Biochemist: The target is a BIG2 domain-containing protein from Listeria, possibly a single domain of it: MRNPAPEPSSVTVDNVTKSVEVGSTVNITATVEPPESDQAVTFSTSDTSIATVSGAGVVTGVATGTATITIASKVKSTIKADVTITVTDSE

The starting binder is a nanobody: QWQLVESGGGLVQAGGSLRLSCTASGFTLRGSLSGWYRQTAGNEREWVAFILPDDGLEYADSVKGRFTISRDNAKNTVYLQMNSLKPEDTAVYYCAAKYRSRGRLSWGQGTPVTVSS

Predicted starting complex, target first:
Amino acid sequence: MRNPAPEPSSVTVDNVTKSVEVGSTVNITATVEPPESDQAVTFSTSDTSIATVSGAGVVTGVATGTATITIASKVKSTIKADVTITVTDSE
Amino acid sequence: QWQLVESGGGLVQAGGSLRLSCTASGFTLRGSLSGWYRQTAGNEREWVAFILPDDGLEYADSVKGRFTISRDNAKNTVYLQMNSLKPEDTAVYYCAAKYRSRGRLSWGQGTPVTVSS
């Protein structure tokens, strides 16, 4: 017999800020606390013309600027964290 | 001067396929960020797929497994093969590419795709 999974209480990210060059990718690693809770998350970006993010947390730099990526628990969407992405141009 | 010229949009039944093409002139797509966005009425333009400068491929979750992006370097053309189309895929599809490593995305004029149920 299994106990019900605990309810998510927070989302923890590896870094609250990340930089990526135009045309390159960086990953966001996110963990839902407690670790026994449902780990499913969604990713969204504040501006797809600056940075995009896949459902696996792969951020692509599109144009110079900043964008906010929000990582939210699927089962409890009020439990979330933000990562600020700075997109730079290395030329 | 550079430009992006799109083709291949149209009307298709759900479950069907379309192939979009985008030919660049005035710059080389190889080594550039290029790909596709789409826009439905009343919504912001959303990302669909990219070919990265290192030839890596990235897809939005909503199209992964159904759409394939590719590039023909000899024709300087990027393609979007769209299979298993759904009514939710109805949108104006825009080719986008980064001219040089600096600056903003360059856009095509858009090609409408309608998927009927």
């Amino acid at each position: 017999m299994r106990n019900p999974a605990p309810e998510p209480s927070s989302v923890t990210v590896d870094n609250v800020t990340k930089s990526v060059e135009v045309g390159s990718t960086v990953n966001i690693t996110a963990t839902v606390e407690p670790p026994e809770s449902d780990q499913a998350v969604t990713f969204s970006t504040s501006d797809t013309s600056i940075a995009t993010v896949s459902g696996a947390g792969v951020v692509t730099g599109v144009a110079t600027g900043t964008a906010t990526i929000t990582i939210a628990s699927k089962v409890k969407s009020t439990i979330k964290a933000d990562v600020t992405i700075t997109v730079t141009d290395s030329e | 001067q550079w430009q992006l010229v799109e083709s291949g949009g149209g009307l298709v039944q759900a479950g069907g396929s379309l192939r979009l093409s985008c030919t660049a002139s005035g710059f080389t797509l190889r080594g550039s960020l290029s790909g596709w966005y789409r826009q439905t009425a009343g919504n912001e333009r959303e990302w669909v797929a990219f070919i990265l400068p290192d030839d890596g491929l990235e897809y939005a979750d909503s199209v992964k497994g159904r759409f394939t992006i590719s590039r023909d370097n000899a024709k300087n053309t990027v393609y979007l093969q769209m299979n298993s189309l759904k009514p939710e895929d109805t949108a104006v599809y825009y080719c986008a590419a980064k001219y040089r490593s600096r600056g903003r995305l360059s856009w095509g004029q858009g090609t409408p795709v309608t998927v009927s149920s």

Where do they meet?

Structural biologist: Nothing here has been made or assayed, so every structure and binding effect is a prediction. Numbering is sequential along each chain, with no antibody scheme. The nanobody's framework residues Y37, R45, W47 and D61 lie along the target's T48 and T52 to G55. Its CDRs cover neighbouring strands and loops: binder L33, F50 and L105 gather around target V62, while other CDR residues reach target V22, G23 and D89.

Biochemist: What does L33F do in the binder's CDR1?

Structural biologist: Predicted affinity is lower. Leucine rests against target V62, whereas phenylalanine leaves the nanobody without a reliable placement. The ring may be too bulky there. The parent sequence, meaning the best design so far, keeps L33.

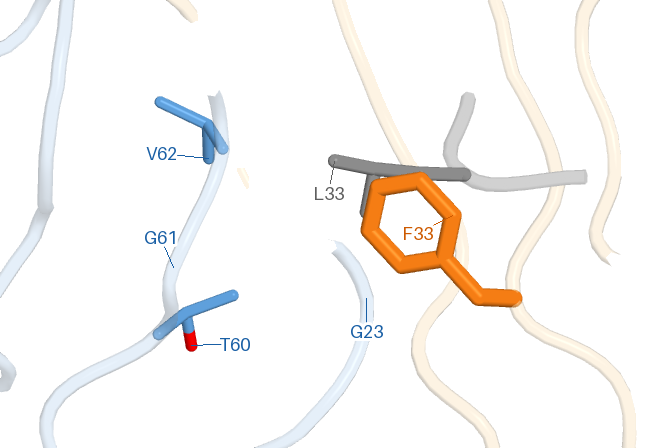
L33F beside target G23, T60 and V62, with the old side chain gray, the new one orange and target residues blue. Each close-up shows one of several predicted models, with close polar atoms joined by dashes; the text goes by what most predictions agree on, which may be fewer bonds.

Biochemist: And L52D, in CDR2?

Structural biologist: It comes out behind in the prediction, so L52 stays. Leucine only grazes target G23, T25 and T60, and the aspartate design has no dependable bound structure. Possibly a carboxylate loses water beside these uncharged residues and gets little in return.

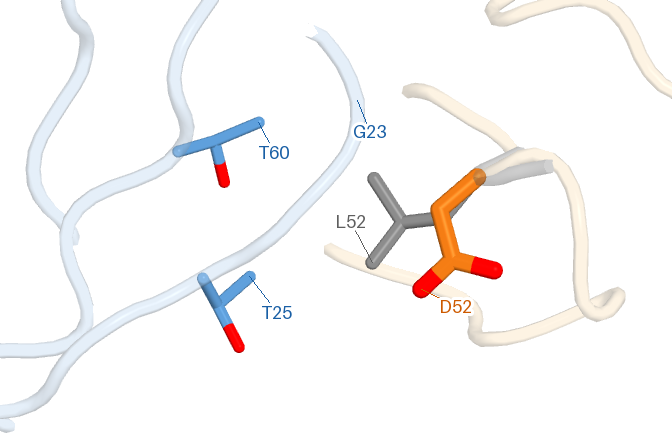
L52D laid onto the parent's pose, near target G23, T25 and T60.

Biochemist: How does K98V fare in CDR3?

Structural biologist: It is predicted to strengthen binding and enters the parent sequence. Lysine touches target V22 and forms a salt bridge with D89. Valine gives up the bridge but meets both V22 and V62, suggesting that nonpolar contact is worth more here than that charge pair. Binder W47, F50 and D61 also shift their contacts.

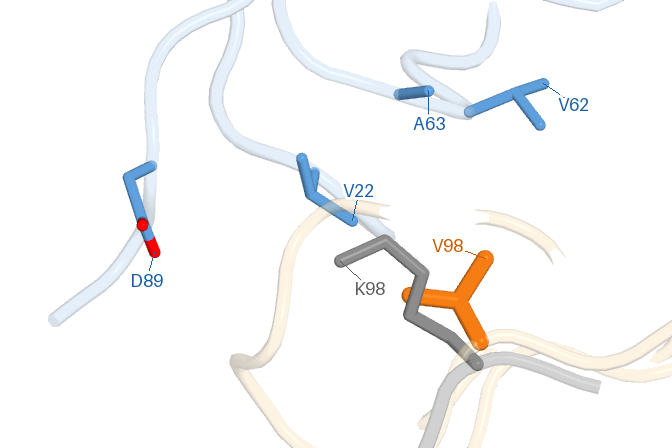
K98V among target V22, V62, A63 and D89.

Biochemist: What about F50N, in CDR2?

Structural biologist: Predicted affinity is about the same. The ring's contacts with target T52 and V62 give way to a hydrogen bond to T52, which may compensate. Elsewhere, binder L33 reaches target T60, and binder R45 loses its backbone hydrogen bond to target T48. The parent sequence retains F50.

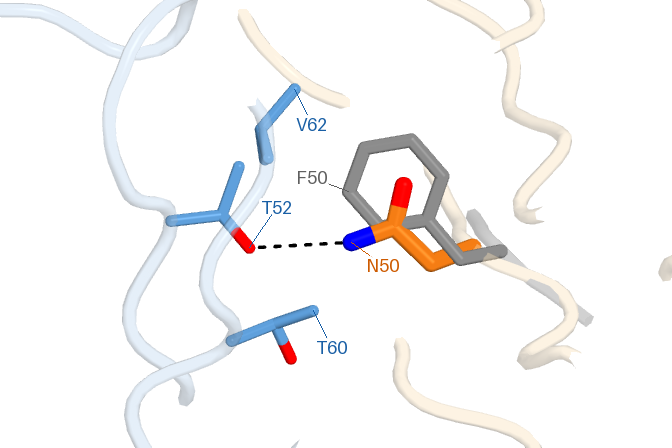
F50N with target T52, T60 and V62.

Biochemist: What happens with S32R in CDR1?

Structural biologist: The substitution is predicted to be harmless, but brings no gain and is left out. Neither serine nor arginine makes lasting contact with the target, so the added charge presumably has no partner.

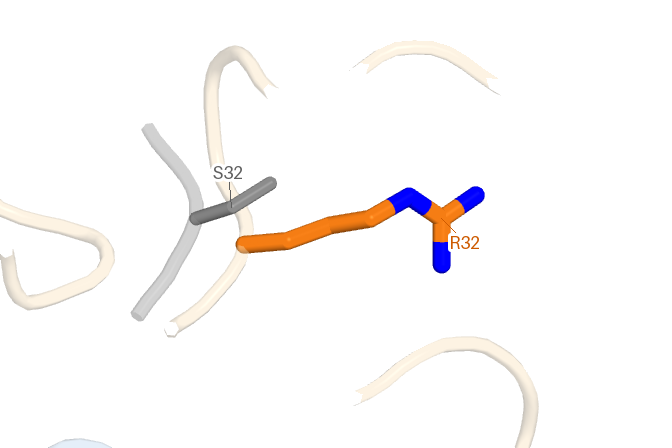
S32R, with no target residue close enough to draw.

Biochemist: And next door, L33G?

Structural biologist: That design falls far behind in the prediction. In the current parent sequence, L33 sits against target G23 and V62; with glycine, the binding arrangement becomes uncertain. Removing the side chain probably leaves a gap, and may loosen CDR1 as well.

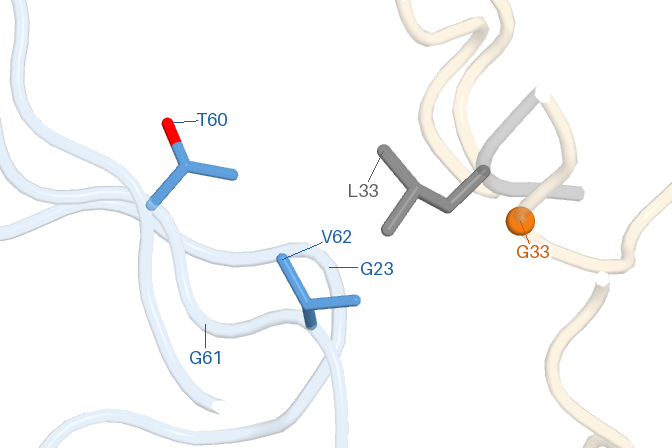
L33G near target G23, T60, G61 and V62.

Biochemist: How does L33Y compare with the parent sequence?

Structural biologist: It is predicted to weaken binding greatly. No trustworthy complex emerges to show what replaces leucine's contacts with target G23 and V62. Together with phenylalanine, this suggests that the space suits an aromatic ring poorly. L33 stays.

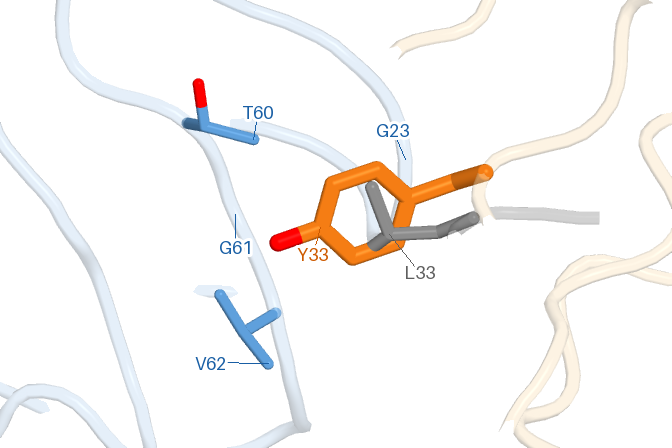
L33Y alongside target G23, T60, G61 and V62.

Biochemist: What does P53R do in CDR2?

Structural biologist: Predicted affinity is higher, and R53 is carried forward with V98. Proline simply leans on target G23. Arginine keeps that contact, touches target S90 and forms a salt bridge with E21. Its backbone also hydrogen-bonds to the backbone of G23, plausibly using the amide hydrogen that proline lacks. Beside it, binder L52 settles against target G23 and T25.

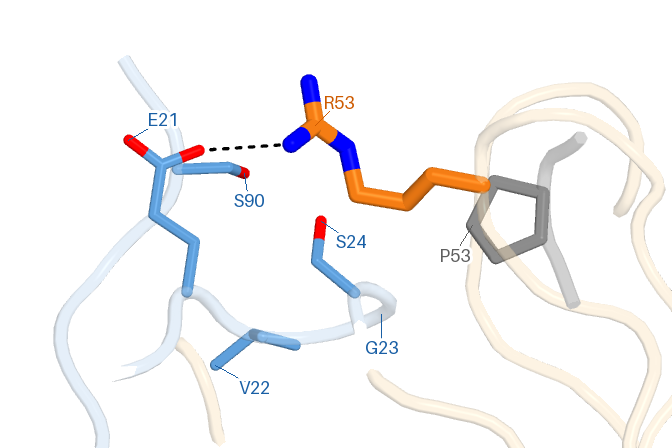
P53R with target E21, G23, S24 and S90.

Biochemist: Back in CDR3, what about V98Y?

Structural biologist: It comes out ahead in the prediction and becomes the parent sequence. Valine contacts target V22 and V62; tyrosine lies against V22, A63 and D89, and hydrogen-bonds to D89. The broad ring seems to span this patch better. Binder R100 also gains a salt bridge with target D89, and binder R53 a hydrogen bond to target S24, so some benefit may be indirect.

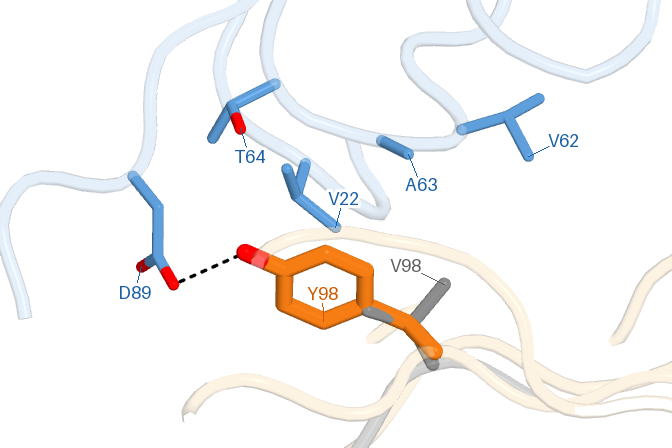
V98Y among target V22, V62, A63 and D89.

Biochemist: And Y98R at that position?

Structural biologist: It is predicted to be harmful. Arginine keeps target V22 and forms a salt bridge with D89, but loses A63. Meanwhile binder R100 lets go of target D89 and E91, although binder S101 picks up E91. The new charge pair may merely displace an existing one, at the cost of the ring.

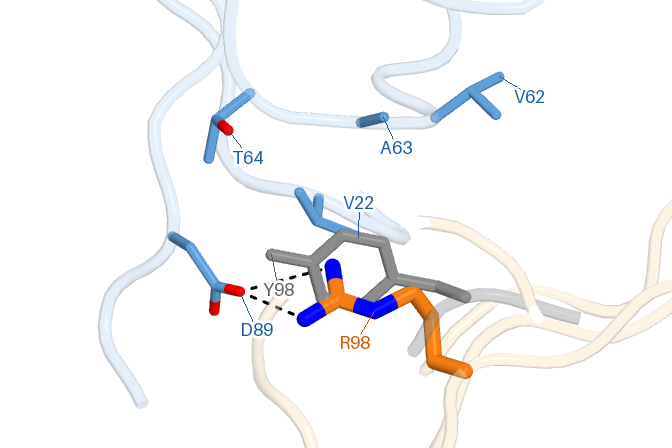
Y98R beside target V22, A63 and D89.

Biochemist: How does Y98M fare?

Structural biologist: Predicted affinity is much lower, so Y98 remains. Methionine still touches target V22 and A63 but has no contact with D89, and binder R100 again loses target D89 and E91. Binder R53 regains target E21 and S90, apparently without making up the loss. Leaving D89 unengaged by both CDR3 residues may explain why the drop is larger than with arginine.

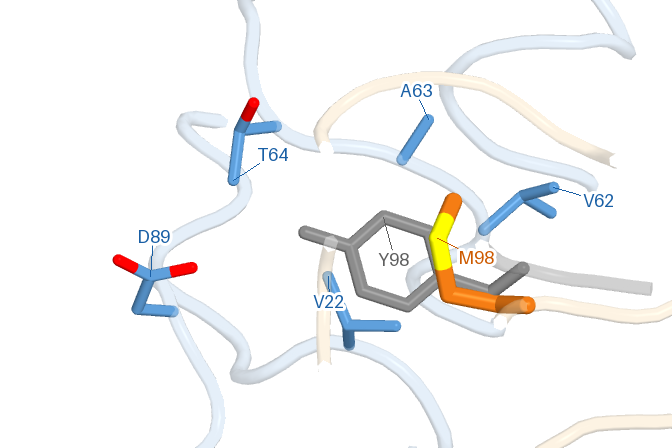
Y98M near target V22, A63 and D89.

Biochemist: What about E58M in CDR2?

Structural biologist: The prediction puts it level with the parent sequence, which keeps E58. Glutamate touches target T25 in this background, while methionine touches target V58. That looks like an even trade.

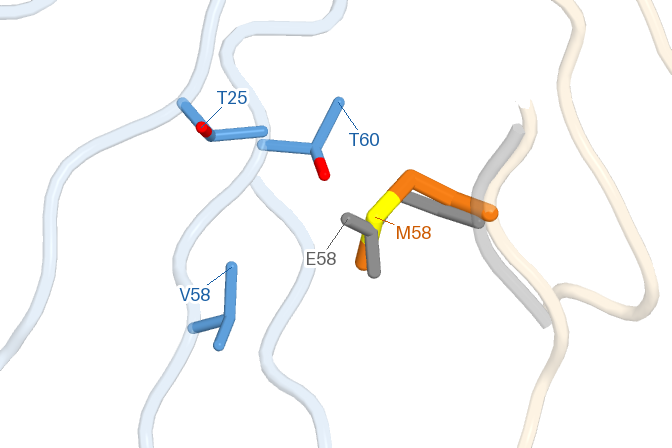
E58M with target T25, V58 and T60.

Biochemist: And L33I in CDR1?

Structural biologist: It is predicted to be neutral and is not adopted. Isoleucine meets target G23 and V62 just as leucine does. Given the glycine and aromatic designs, a medium-sized aliphatic side chain seems to matter more than where it branches.

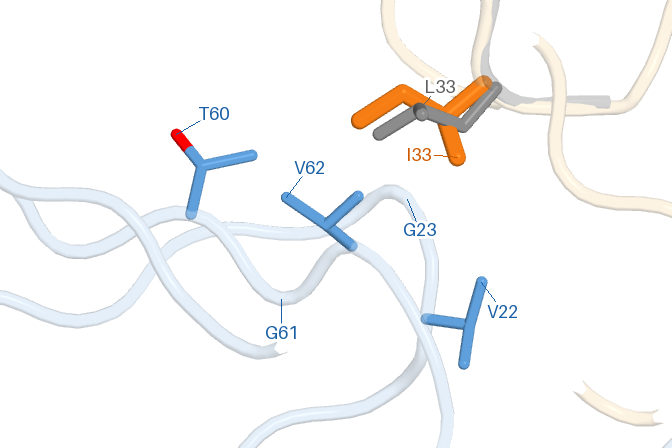
L33I beside target V22, G23, T60 and V62.

Biochemist: What does F50M do in CDR2?

Structural biologist: It is predicted to weaken binding sharply. Phenylalanine covers target T52, T60 and V62 in this parent sequence, and methionine retains only V62. Binder R53 also rearranges, leaving target S24 and gaining contacts with V22 and D89. Since asparagine reaches T52 and is tolerated in an earlier background, engaging that threonine may count for more than hydrophobicity alone.

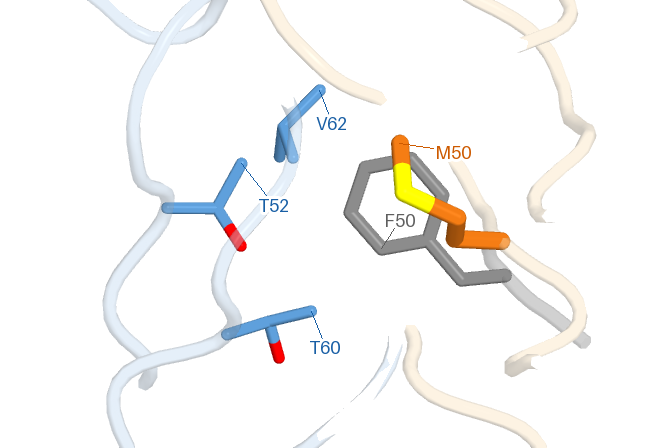
F50M near target T52, T60 and V62.

Biochemist: How about R53W in the same loop?

Structural biologist: This design comes out behind in the prediction, and R53 stays. Tryptophan preserves the contact and backbone hydrogen bond with target G23, but loses arginine's hydrogen bonds to target S24 and the V22 backbone. Arginine's flexible, polar side chain therefore seems to add something beyond the backbone pairing.

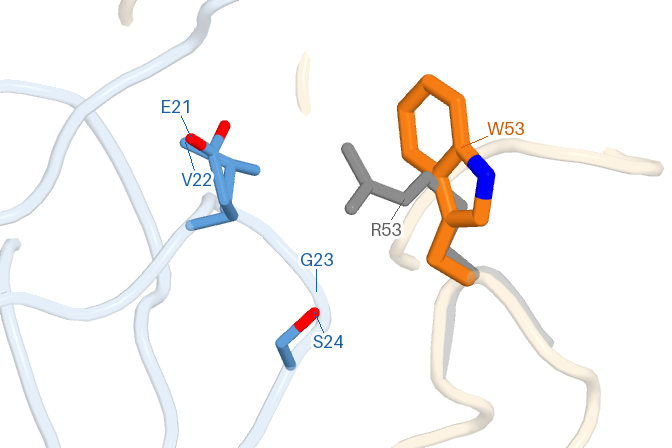
R53W alongside target E21, V22, G23 and S24.

Biochemist: What happens with Y98F in CDR3?

Structural biologist: Predicted affinity is essentially unchanged. Phenylalanine lies against target V22, A63 and D89 as tyrosine does, without the hydrogen bond to D89. This isolates the hydroxyl and suggests that the ring does most of the work. The parent sequence keeps tyrosine.

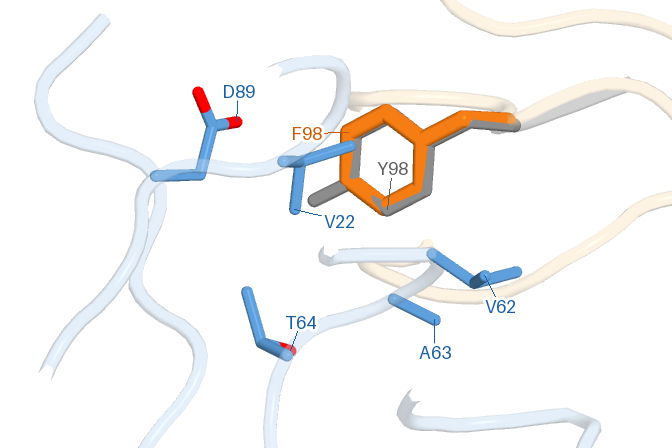
Y98F among target V22, A63 and D89.

Biochemist: And F50R in CDR2?

Structural biologist: It is predicted to be very harmful, so F50 stays. Phenylalanine lies across target T52, T60 and V62, but the arginine design cannot be placed with confidence, leaving no contacts to interpret. A long, charged side chain may be hard to bury against that uncharged surface.

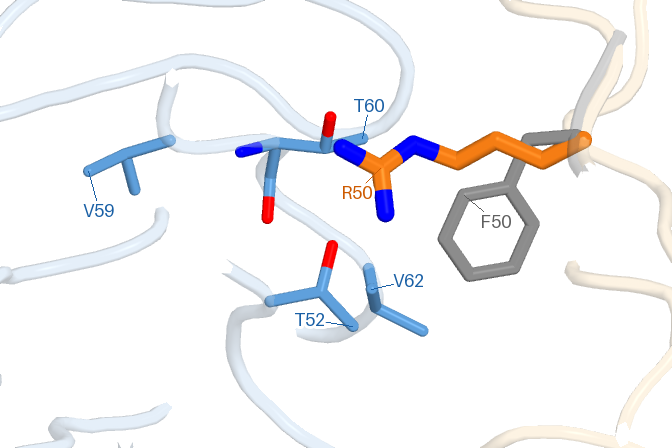
F50R laid onto the parent's pose, near target T52, V59, T60 and V62.

Biochemist: Which design is best overall?

Structural biologist: The one carrying P53R/K98Y relative to the start: QWQLVESGGGLVQAGGSLRLSCTASGFTLRGSLSGWYRQTAGNEREWVAFILRDDGLEYADSVKGRFTISRDNAKNTVYLQMNSLKPEDTAVYYCAAYYRSRGRLSWGQGTPVTVSS

Its predicted affinity is much higher than the starting nanobody's, and its interface is modelled with confidence.

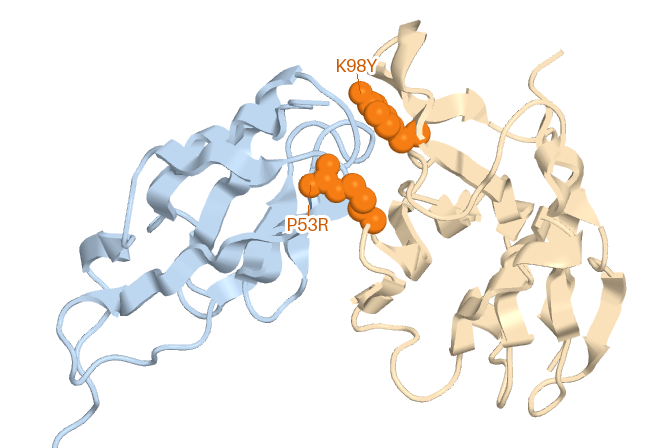
The final complex, with the target pale blue, the binder pale orange and the P53R/K98Y side chains as orange spheres.

Biochemist: So what does this target want from a binder?

Structural biologist: The predictions favor a close fit around target V62. Binder position 33 does best with leucine or isoleucine. Position 50 suits phenylalanine across target T52, T60 and V62, though asparagine, hydrogen-bonding to T52, does about as well where it is tried.

They also favor an aromatic ring at binder position 98, tyrosine or phenylalanine, against target V22, A63 and D89, with binder R100 supplying the salt bridge to D89. At binder position 53 they prefer arginine, which hydrogen-bonds along target V22 to S24. The framework contacts from Y37, R45, W47 and D61 complete the modelled interface, but no substitution probes their importance. Binder positions 32 and 58 each tolerate the one change tried.

The predictions argue against glycine or aromatic rings at binder position 33, methionine or arginine at 50, aspartate at 52, and giving up either the arginine at 53 or the ring at 98.